Side-chain substitutions in a minibinder for a GNAT acetyltransferase

The target is a GNAT superfamily N-acetyltransferase from Actinomycetes. Its modelled binding site spans helices, strands and loops, with a mixture of aromatic, aliphatic, polar and charged residues.

Target sequence: MSDIKIRRTVETDIPTVLKMGDDAVSWLVSQGRTGQWGEKPWTGNQAITQKMHARLTTCEFYLAEIDGEPAGALAVSREAQPYVAVAEEPELYVQFLITAGAFRGHGVGARLLAHARERAEAWGVAQVRVDCYAGDDRKLVAFYVSQGFAPIETFTVGEKNWPGQLLGYRL

Starting binder, 77 residues: GFDLFAGFAGLYLNDDDDEDAIIRIDTESYSLDDLRKRIANGKRILATDPFLTNGERKMIINLLKQFKKAEKKKLKQ

Folding the sequences together gives this model.
């Protein structure tokens, strides 16, 4: 397997990150899995684009590459989402994590989570937390559990009852 | 086993795309202490975060309404 290299995301990378989202949504739709991120592309979506740009200043925002090709992205911050339980101790919160379909099977998701844990140790915080889609037979929840995260609480979002799971990893 | 790709984390709220940004939370299960922590946190974020999107702001305002209603209900129990 080629090395996964992780670097800071810069403004000119934002179209690349949006393209990864476009491809992820398209793939999920092709599998009949429209519950997680819907069916609409990210490129050209004003709110998603604005949020990605905001992450350049509100998060540590990273791009993973394999042989110079985009393989995934990770954004982490000290602030959790407002819809999850308030952390009792300082934390690193995973705001965004995506991988590119071209590198399926290369362990990019696990590598980005390892990077998040490395950053959390550098920050001197007690924990890493993340929320994820809990539908599709809880596949994403199982992934985080496989990476040492423990379920904390569930929630639902919107008219479509998007099922969410908060998970945590103690350092 | 876990050869995943695609989206791993995050809920995407979209001001311009959909009116389903409102979070539905079962606040009946929350303790009074937990509700108070969530209310304080939401107020702090609204007051201090210069990068909130419109959708995020609306979501937080709605969460605060839900938490304050639940808090009032528990104080009457």
């Amino acid at each position: 397997m080629s090395d996964i290299k992780i670097r800071r995301t810069v403004e000119t990378d934002i179209p690349t990150v949006l393209k990864m989202g476009d491809d992820a949504v398209s793939w999920l739709v092709s599998q009949g899995r429209t519950g997680q991120w819907g069916e609409k592309p990210w490129t050209g979506n004003q709110a998603i684009t604005q949020k990605m740009h905001a992450r350049l200043t509100t998060c540590e925002f990273y791009l993973a590459e394999i042989d110079g090709e985009p393989a995934g992205a990770l954004a982490v911050s000290r602030e959790a989402q407002p819809y999850v339980a308030v952390a009792e101790e300082p934390e690193l919160y995973v705001q965004f994590l995506i991988t590119a379909g071209a590198f399926r099977g290369h362990g990019v998701g696990a590598r980005l989570l390892a990077h998040a844990r490395e950053r959390a140790e550098a920050w001197g915080v007690a924990q890493v937390r993340v929320d994820c889609y809990a539908g599709d037979d809880r596949k994403l929840v199982a992934f985080y559990v496989s990476q040492g995260f423990a379920p904390i609480e569930t929630f639902t979002v919107g008219e479509k009852n998007w099922p969410g799971q908060l998970l945590g990893y103690r350092l | 086993g876990f050869d995943l790709f695609a989206g791993f984390a995050g809920l995407y709220l979209n001001d311009d795309d959909d009116e389903d940004a409102i979070i539905r939370i079962d606040t009946e299960s929350y303790s009074l202490d937990d509700l108070r922590k969530r209310i304080a946190n939401g107020k702090r974020i609204l007051a201090t975060d210069p990068f909130l999107t419109n959708g995020e702001r609306k979501m937080i305002i709605n969460l605060l309404k839900q938490f304050k209603k639940a808090e009032k209900k528990k104080l009457k129990q």

All structures and outcomes here are computed predictions, and none is a laboratory measurement. Each variant is made from the baseline, the best design so far, and compared with it. Substitutions are always in the binder.

Variant 1. Problem: Binder F5, in the first strand, rests against target W27. What does F5M do? Solution: It is predicted to be neutral, and the baseline stays. Methionine meets target A24 instead, while binder Y12 leaves target W37. A flexible nonpolar chain seems an adequate replacement for the ring.

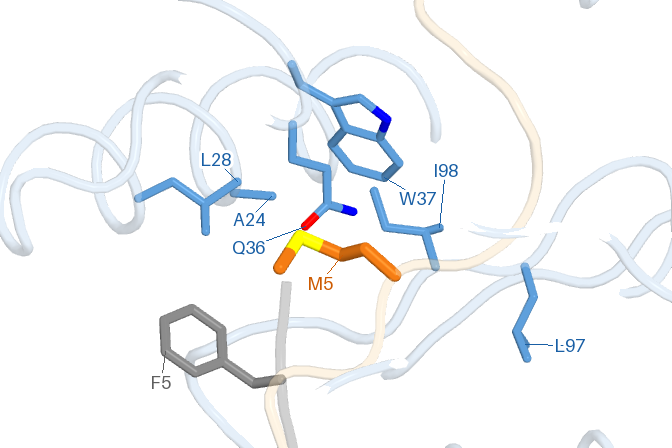
F5M near target A24, L28 and L97, with the old binder overlaid on the new pose, the old side chain gray, the new one orange and target residues blue. The close-ups each come from a single predicted structure, whose polar contacts are dashed; the text follows the consensus of the predictions, so the two can differ.

Variant 2. Problem: Binder loop residue R24 pairs its backbone with target T156, hydrogen-bonds to target G158 and N161, and forms a salt bridge with target E159. How does R24Y fare? Solution: Predicted affinity is about the same, so arginine stays. Tyrosine keeps the backbone pairing and lies against target G158, which may offset the lost salt bridge and side-chain hydrogen bonds.

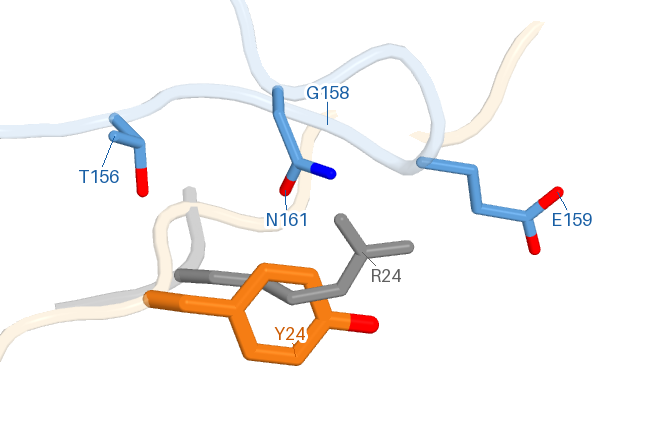
R24Y beside target T156, G158, E159 and N161.

Variant 3. Problem: In the binder's first helix, K37 and R44 form salt bridges with target E88 and E79, respectively. What follows from K37M with R44K? Solution: Predicted affinity decreases, and both are dropped. The complex cannot be modelled reliably, so the new contacts are unknown. Removing one charge and shortening the reach of another could weaken the bridges, but neither substitution can be blamed individually.

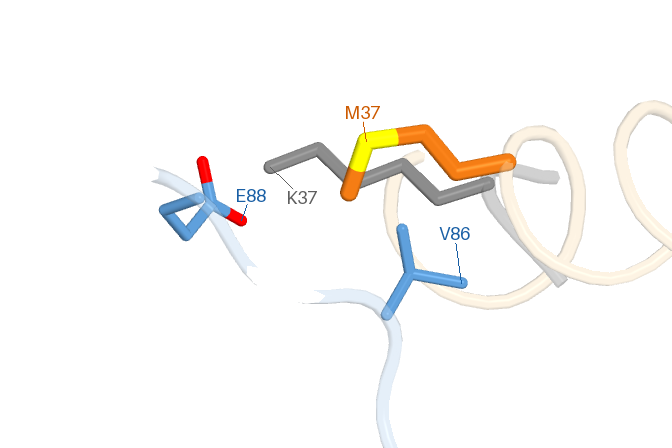
K37M with target V86 and E88.

Variant 4. Problem: Binder loop residue N14 hydrogen-bonds to target N45. Does N14Y change anything? Solution: The substitution is predicted to be neutral and is not kept. Tyrosine gives up the hydrogen bond and leans on target K40, apparently an even trade.

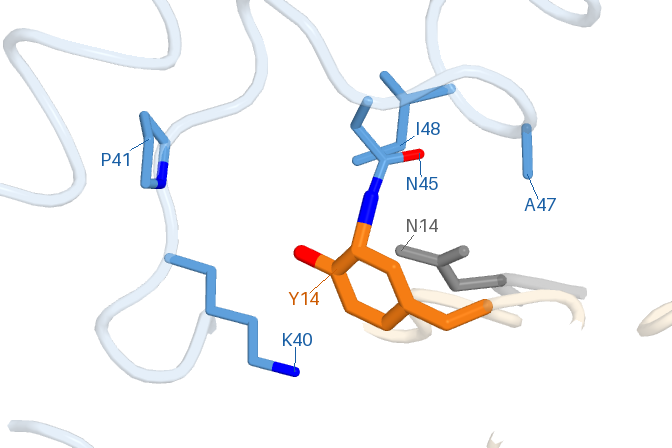
N14Y near target K40, P41 and N45.

Variant 5. Problem: Binder I25, in a loop, only grazes target Y83. What is the effect of I25F? Solution: Predicted affinity increases greatly, and this variant becomes the baseline. Phenylalanine sits against target Y83, E153 and F155, although binder Y12 loses contact with target W37. The broader ring probably fills space beside two target aromatics that isoleucine leaves open.

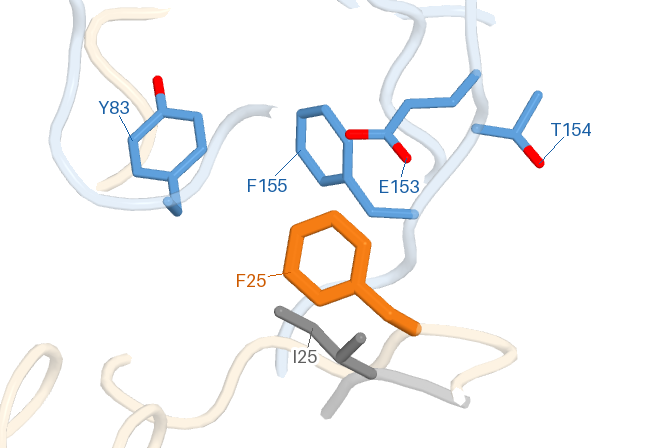
I25F among target Y83, E153, T154 and F155.

Variant 6. Problem: Binder loop residue I22 makes a backbone hydrogen bond with target G158. What happens with I22T? Solution: It is predicted to be deleterious, and the baseline is unchanged. Threonine makes the same backbone bond, so the contacts do not explain the loss.

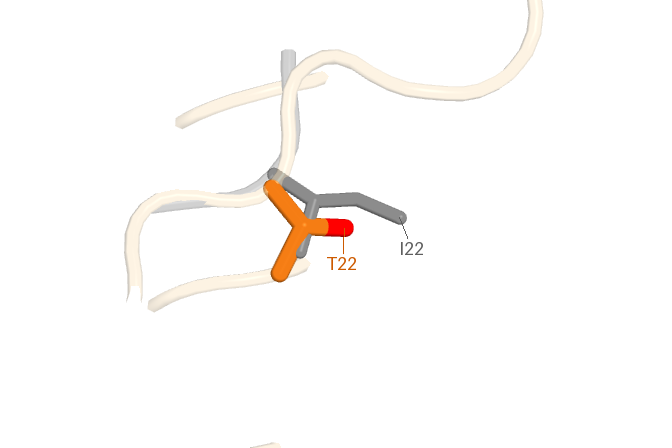
I22T, with no target residue close enough to be drawn.

Variant 7. Problem: Binder K37, in the first helix, lies against target V86 while pairing with target E88. How does K37H compare? Solution: Predicted affinity decreases, so lysine remains. Histidine preserves the contact with target V86 but loses the salt bridge. Being shorter and mostly uncharged, it is probably a poorer partner for the glutamate.

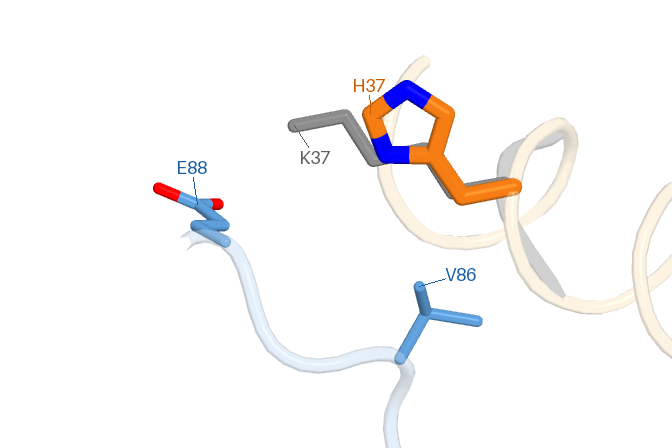
K37H beside target V86 and E88.

Variant 8. Problem: In the binder's first strand, L4 has a backbone hydrogen bond to target T99, and A6 brushes target L97 and Y144. What do L4F and A6G do together? Solution: The pair is predicted to be deleterious and is set aside. Phenylalanine contacts target T99, G109 and F143, and the glycine backbone bonds to target L97 and Y144. These gains do not account for the result. Glycine might loosen the strand, or the ring might crowd the site.

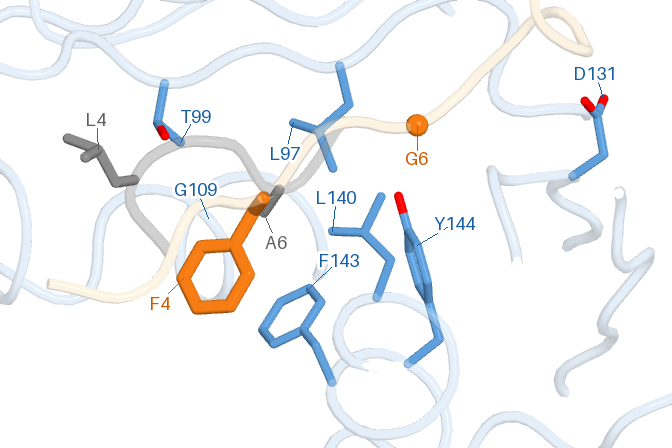
L4F and A6G near target L97, T99, F143 and Y144, with the old binder overlaid on the new pose.

Variant 9. Problem: In a binder loop, F8 lightly touches target W37, Q81 and D131, while L11 has no lasting partner. What comes of F8I with L11K? Solution: Predicted affinity holds about level, and neither is adopted. Isoleucine meets target Y83, F155 and W162, and lysine lies along target V157 and W162. Binder A9 loses target W162, so the loop may be redistributing its packing with little net gain.

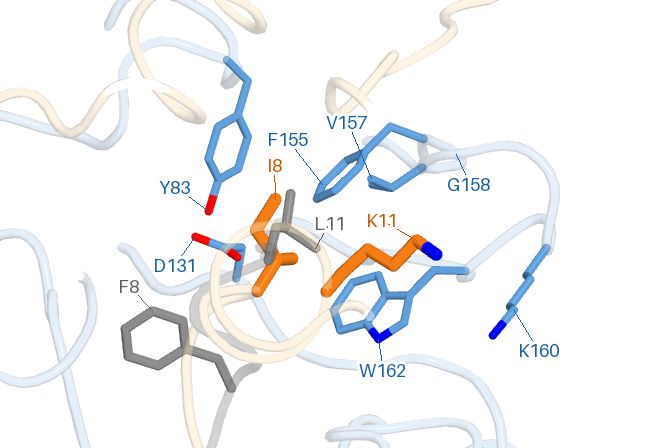
F8I and L11K near target Y83, F155, V157 and W162, with the old binder overlaid on the new pose.

Variant 10. Problem: In this baseline, binder R24 pairs backbones with target T156 and also hydrogen-bonds to target T156, G158 and N161. What does R24Q bring to this loop? Solution: Predicted affinity decreases, and arginine is retained. Glutamine holds only target T156, and binder F25 and Y30 lose their contacts with target E153, F25 also leaving target F155. Since tyrosine is tolerated here in the starting design, the cost may lie in disturbing these neighbours more than in losing the charge.

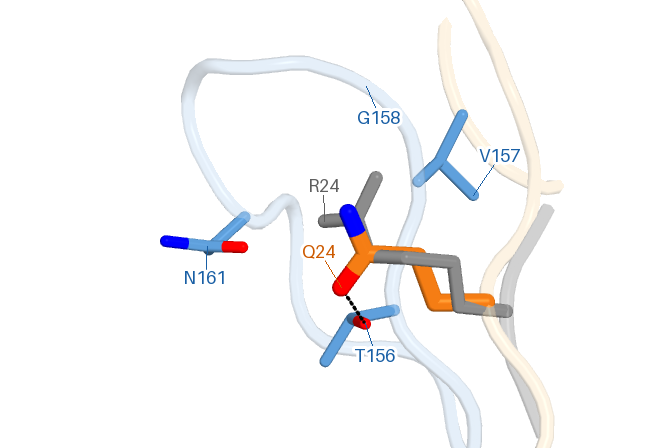
R24Q with target T156, V157, G158 and N161.

Variant 11. Problem: Binder loop residue L13 just reaches target I48. What is expected of L13P? Solution: The substitution is predicted to be deleterious and is discarded. Proline nestles against target W37 and W42, but binder A9, R24 and F25 lose contacts with target W162, T156 and E153, respectively. Its constrained backbone may shift other parts of the interface.

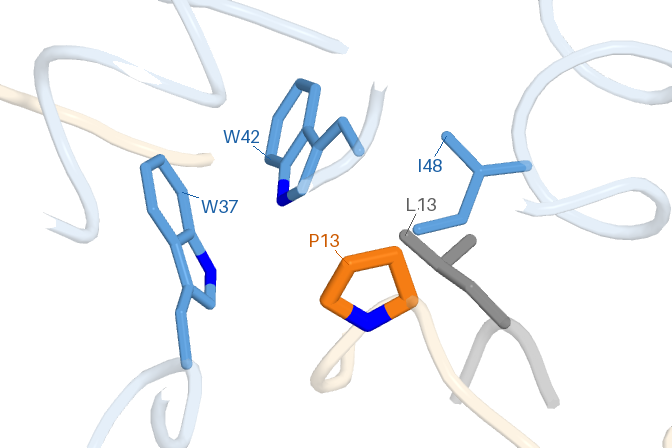
L13P near target W37, W42 and I48.

Variant 12. Problem: In the binder's loops, L11 lacks a stable contact, and F25 touches target Y83, E153 and F155. How does L11F with F25L perform? Solution: The combination is predicted to be neutral, so the baseline stands. Binder L25 keeps only target F155, while F11 gains target V157 and W162. A gain at one position may cancel a loss at the other, though neither is tested alone.

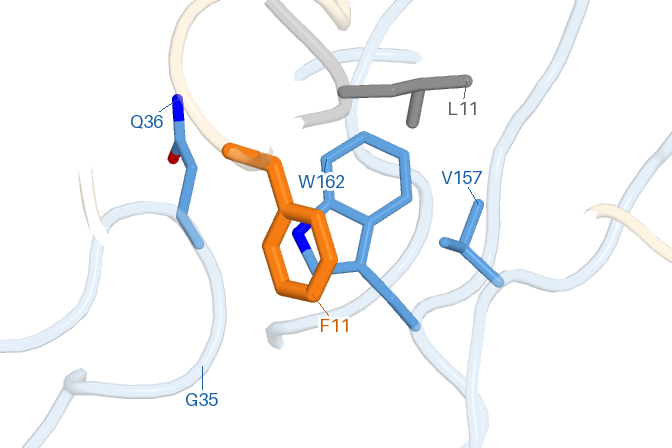
L11F near target V157 and W162, with the old binder overlaid on the new pose.

Variant 13. Problem: Binder strand residue L4 bonds through the backbone to target T99. What does L4H do? Solution: Predicted affinity decreases, and leucine stays. Histidine only skims target W27, T99 and R104, and the backbone bond disappears. The polar ring probably seats the strand less well than leucine does.

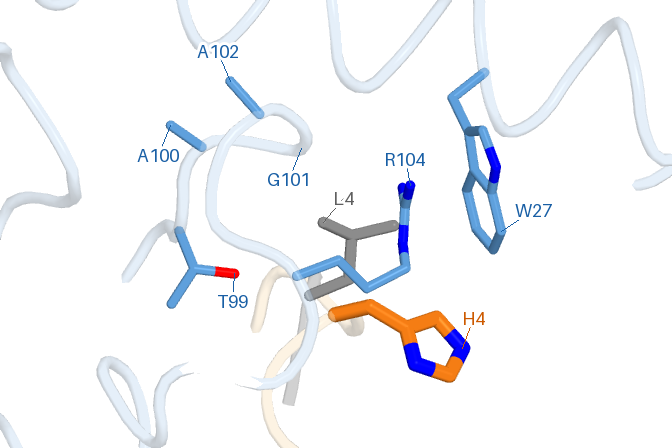
L4H near target W27, T99 and R104.

Variant 14. Problem: Binder loop residue I23 sits against target Y83, F155 and V157. What is the result of I23T? Solution: Predicted affinity decreases sharply, and the variant is dropped. Threonine retains only target V157, and binder R24, F25 and Y30 also lose contacts. A hydroxyl likely suits this hydrophobic patch poorly, unsettling the neighbouring residues.

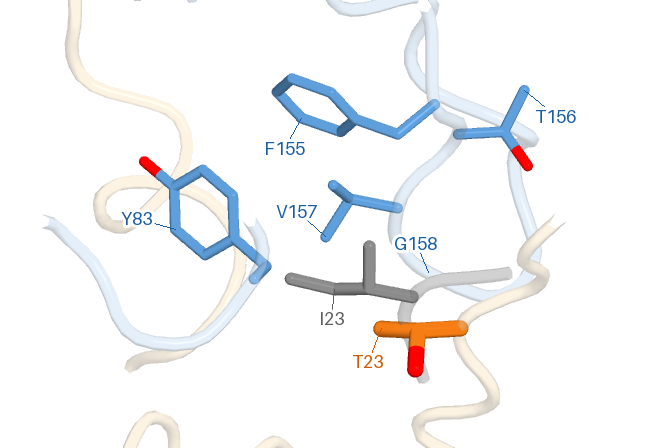
I23T among target Y83, F155 and V157.

Variant 15. Problem: Binder loop residue A21 has no persistent target contact, and I22 pairs its backbone with target G158. What do A21N and I22T yield together? Solution: The pair is predicted to be beneficial, and both enter the baseline. Asparagine lightly touches target V157 and G158, and threonine keeps the backbone bond. Binder D20 gains packing with target G158 and a hydrogen bond to the backbone of target E159, while binder D3 meets target R104. Because I22T alone is predicted to be deleterious, asparagine appears to help in this pairing, perhaps by reshaping the loop. Its effect alone is unknown.

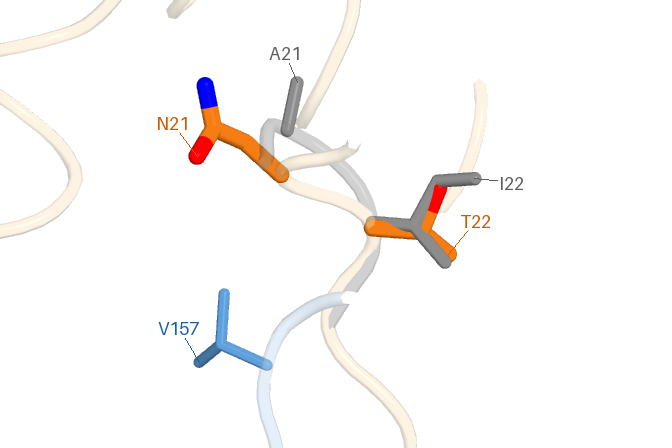
A21N and I22T near target V157.

Variant 16. Problem: Binder loop residue A9 now rests on target W37. How does A9I fare? Solution: Predicted affinity is essentially unchanged, and alanine remains. Isoleucine makes only glancing contact with target Y83 and W162, and binder F8 loses target W162. The extra bulk seems to find no snug fit.

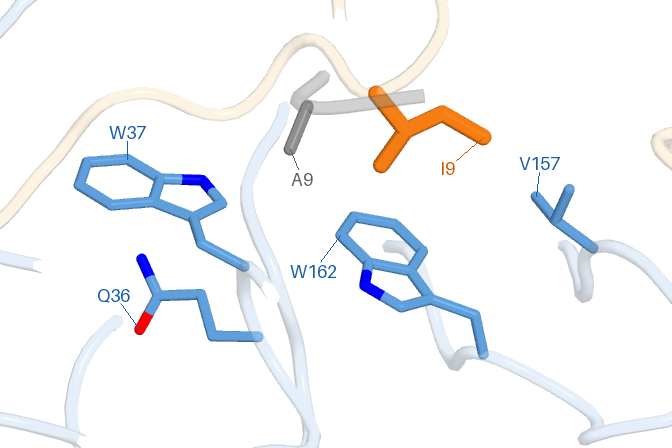
A9I near target Q36, W37, V157 and W162.

Variant 17. Problem: Binder I23 still contacts target Y83, F155 and V157 from its loop. What happens with I23V? Solution: Predicted affinity increases, and valine joins the baseline. It touches the same residues, so the contacts alone do not explain the gain, though a smaller side chain may fit more easily. Valine and threonine are similar in shape, and their opposite outcomes suggest that this position needs nonpolar character.

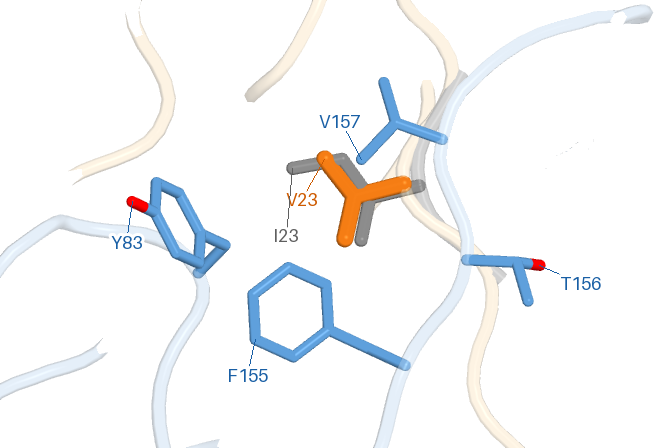
I23V among target Y83, F155, T156 and V157.

The best design overall carries A21N, I22T, I23V and I25F. Its interface is modelled with confidence, and its predicted affinity is far higher than that of the starting binder.

Final sequence: GFDLFAGFAGLYLNDDDDEDNTVRFDTESYSLDDLRKRIANGKRILATDPFLTNGERKMIINLLKQFKKAEKKKLKQ

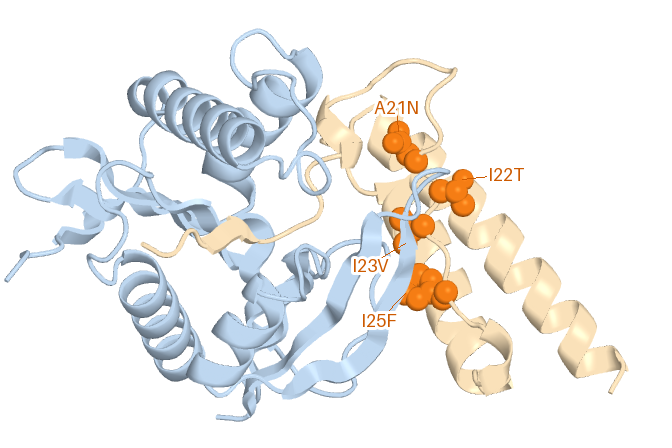
The whole final complex, with the target pale blue, the binder pale orange and side chains that differ from the start as orange spheres.

What does this target want from a binder? The predictions favor hydrophobic packing around target Y83, F155 and V157, using a compact branched residue at binder position 23, preferably valine, and phenylalanine at 25. Alongside these, binder positions 22 and 24 pair their backbones with target G158 and T156. Arginine is favored over glutamine at 24, and threonine at 22 is favored only in company with asparagine at 21.

Elsewhere, the predictions favor keeping leucine at binder position 4 and lysine at 37, opposite target E88. The final model also has salt bridges from binder D3, R38, R44 and E56 to target R104, E153, E79 and K51, respectively, and nonpolar helix residues against target P82 and Y83, although their separate contributions are untested. The predictions disfavor polar threonine at binder position 23, histidine at 4 or 37, proline at 13, and L4F combined with A6G. New contacts from binder positions 8, 11 and 14 bring no clear predicted gain in the variants tried.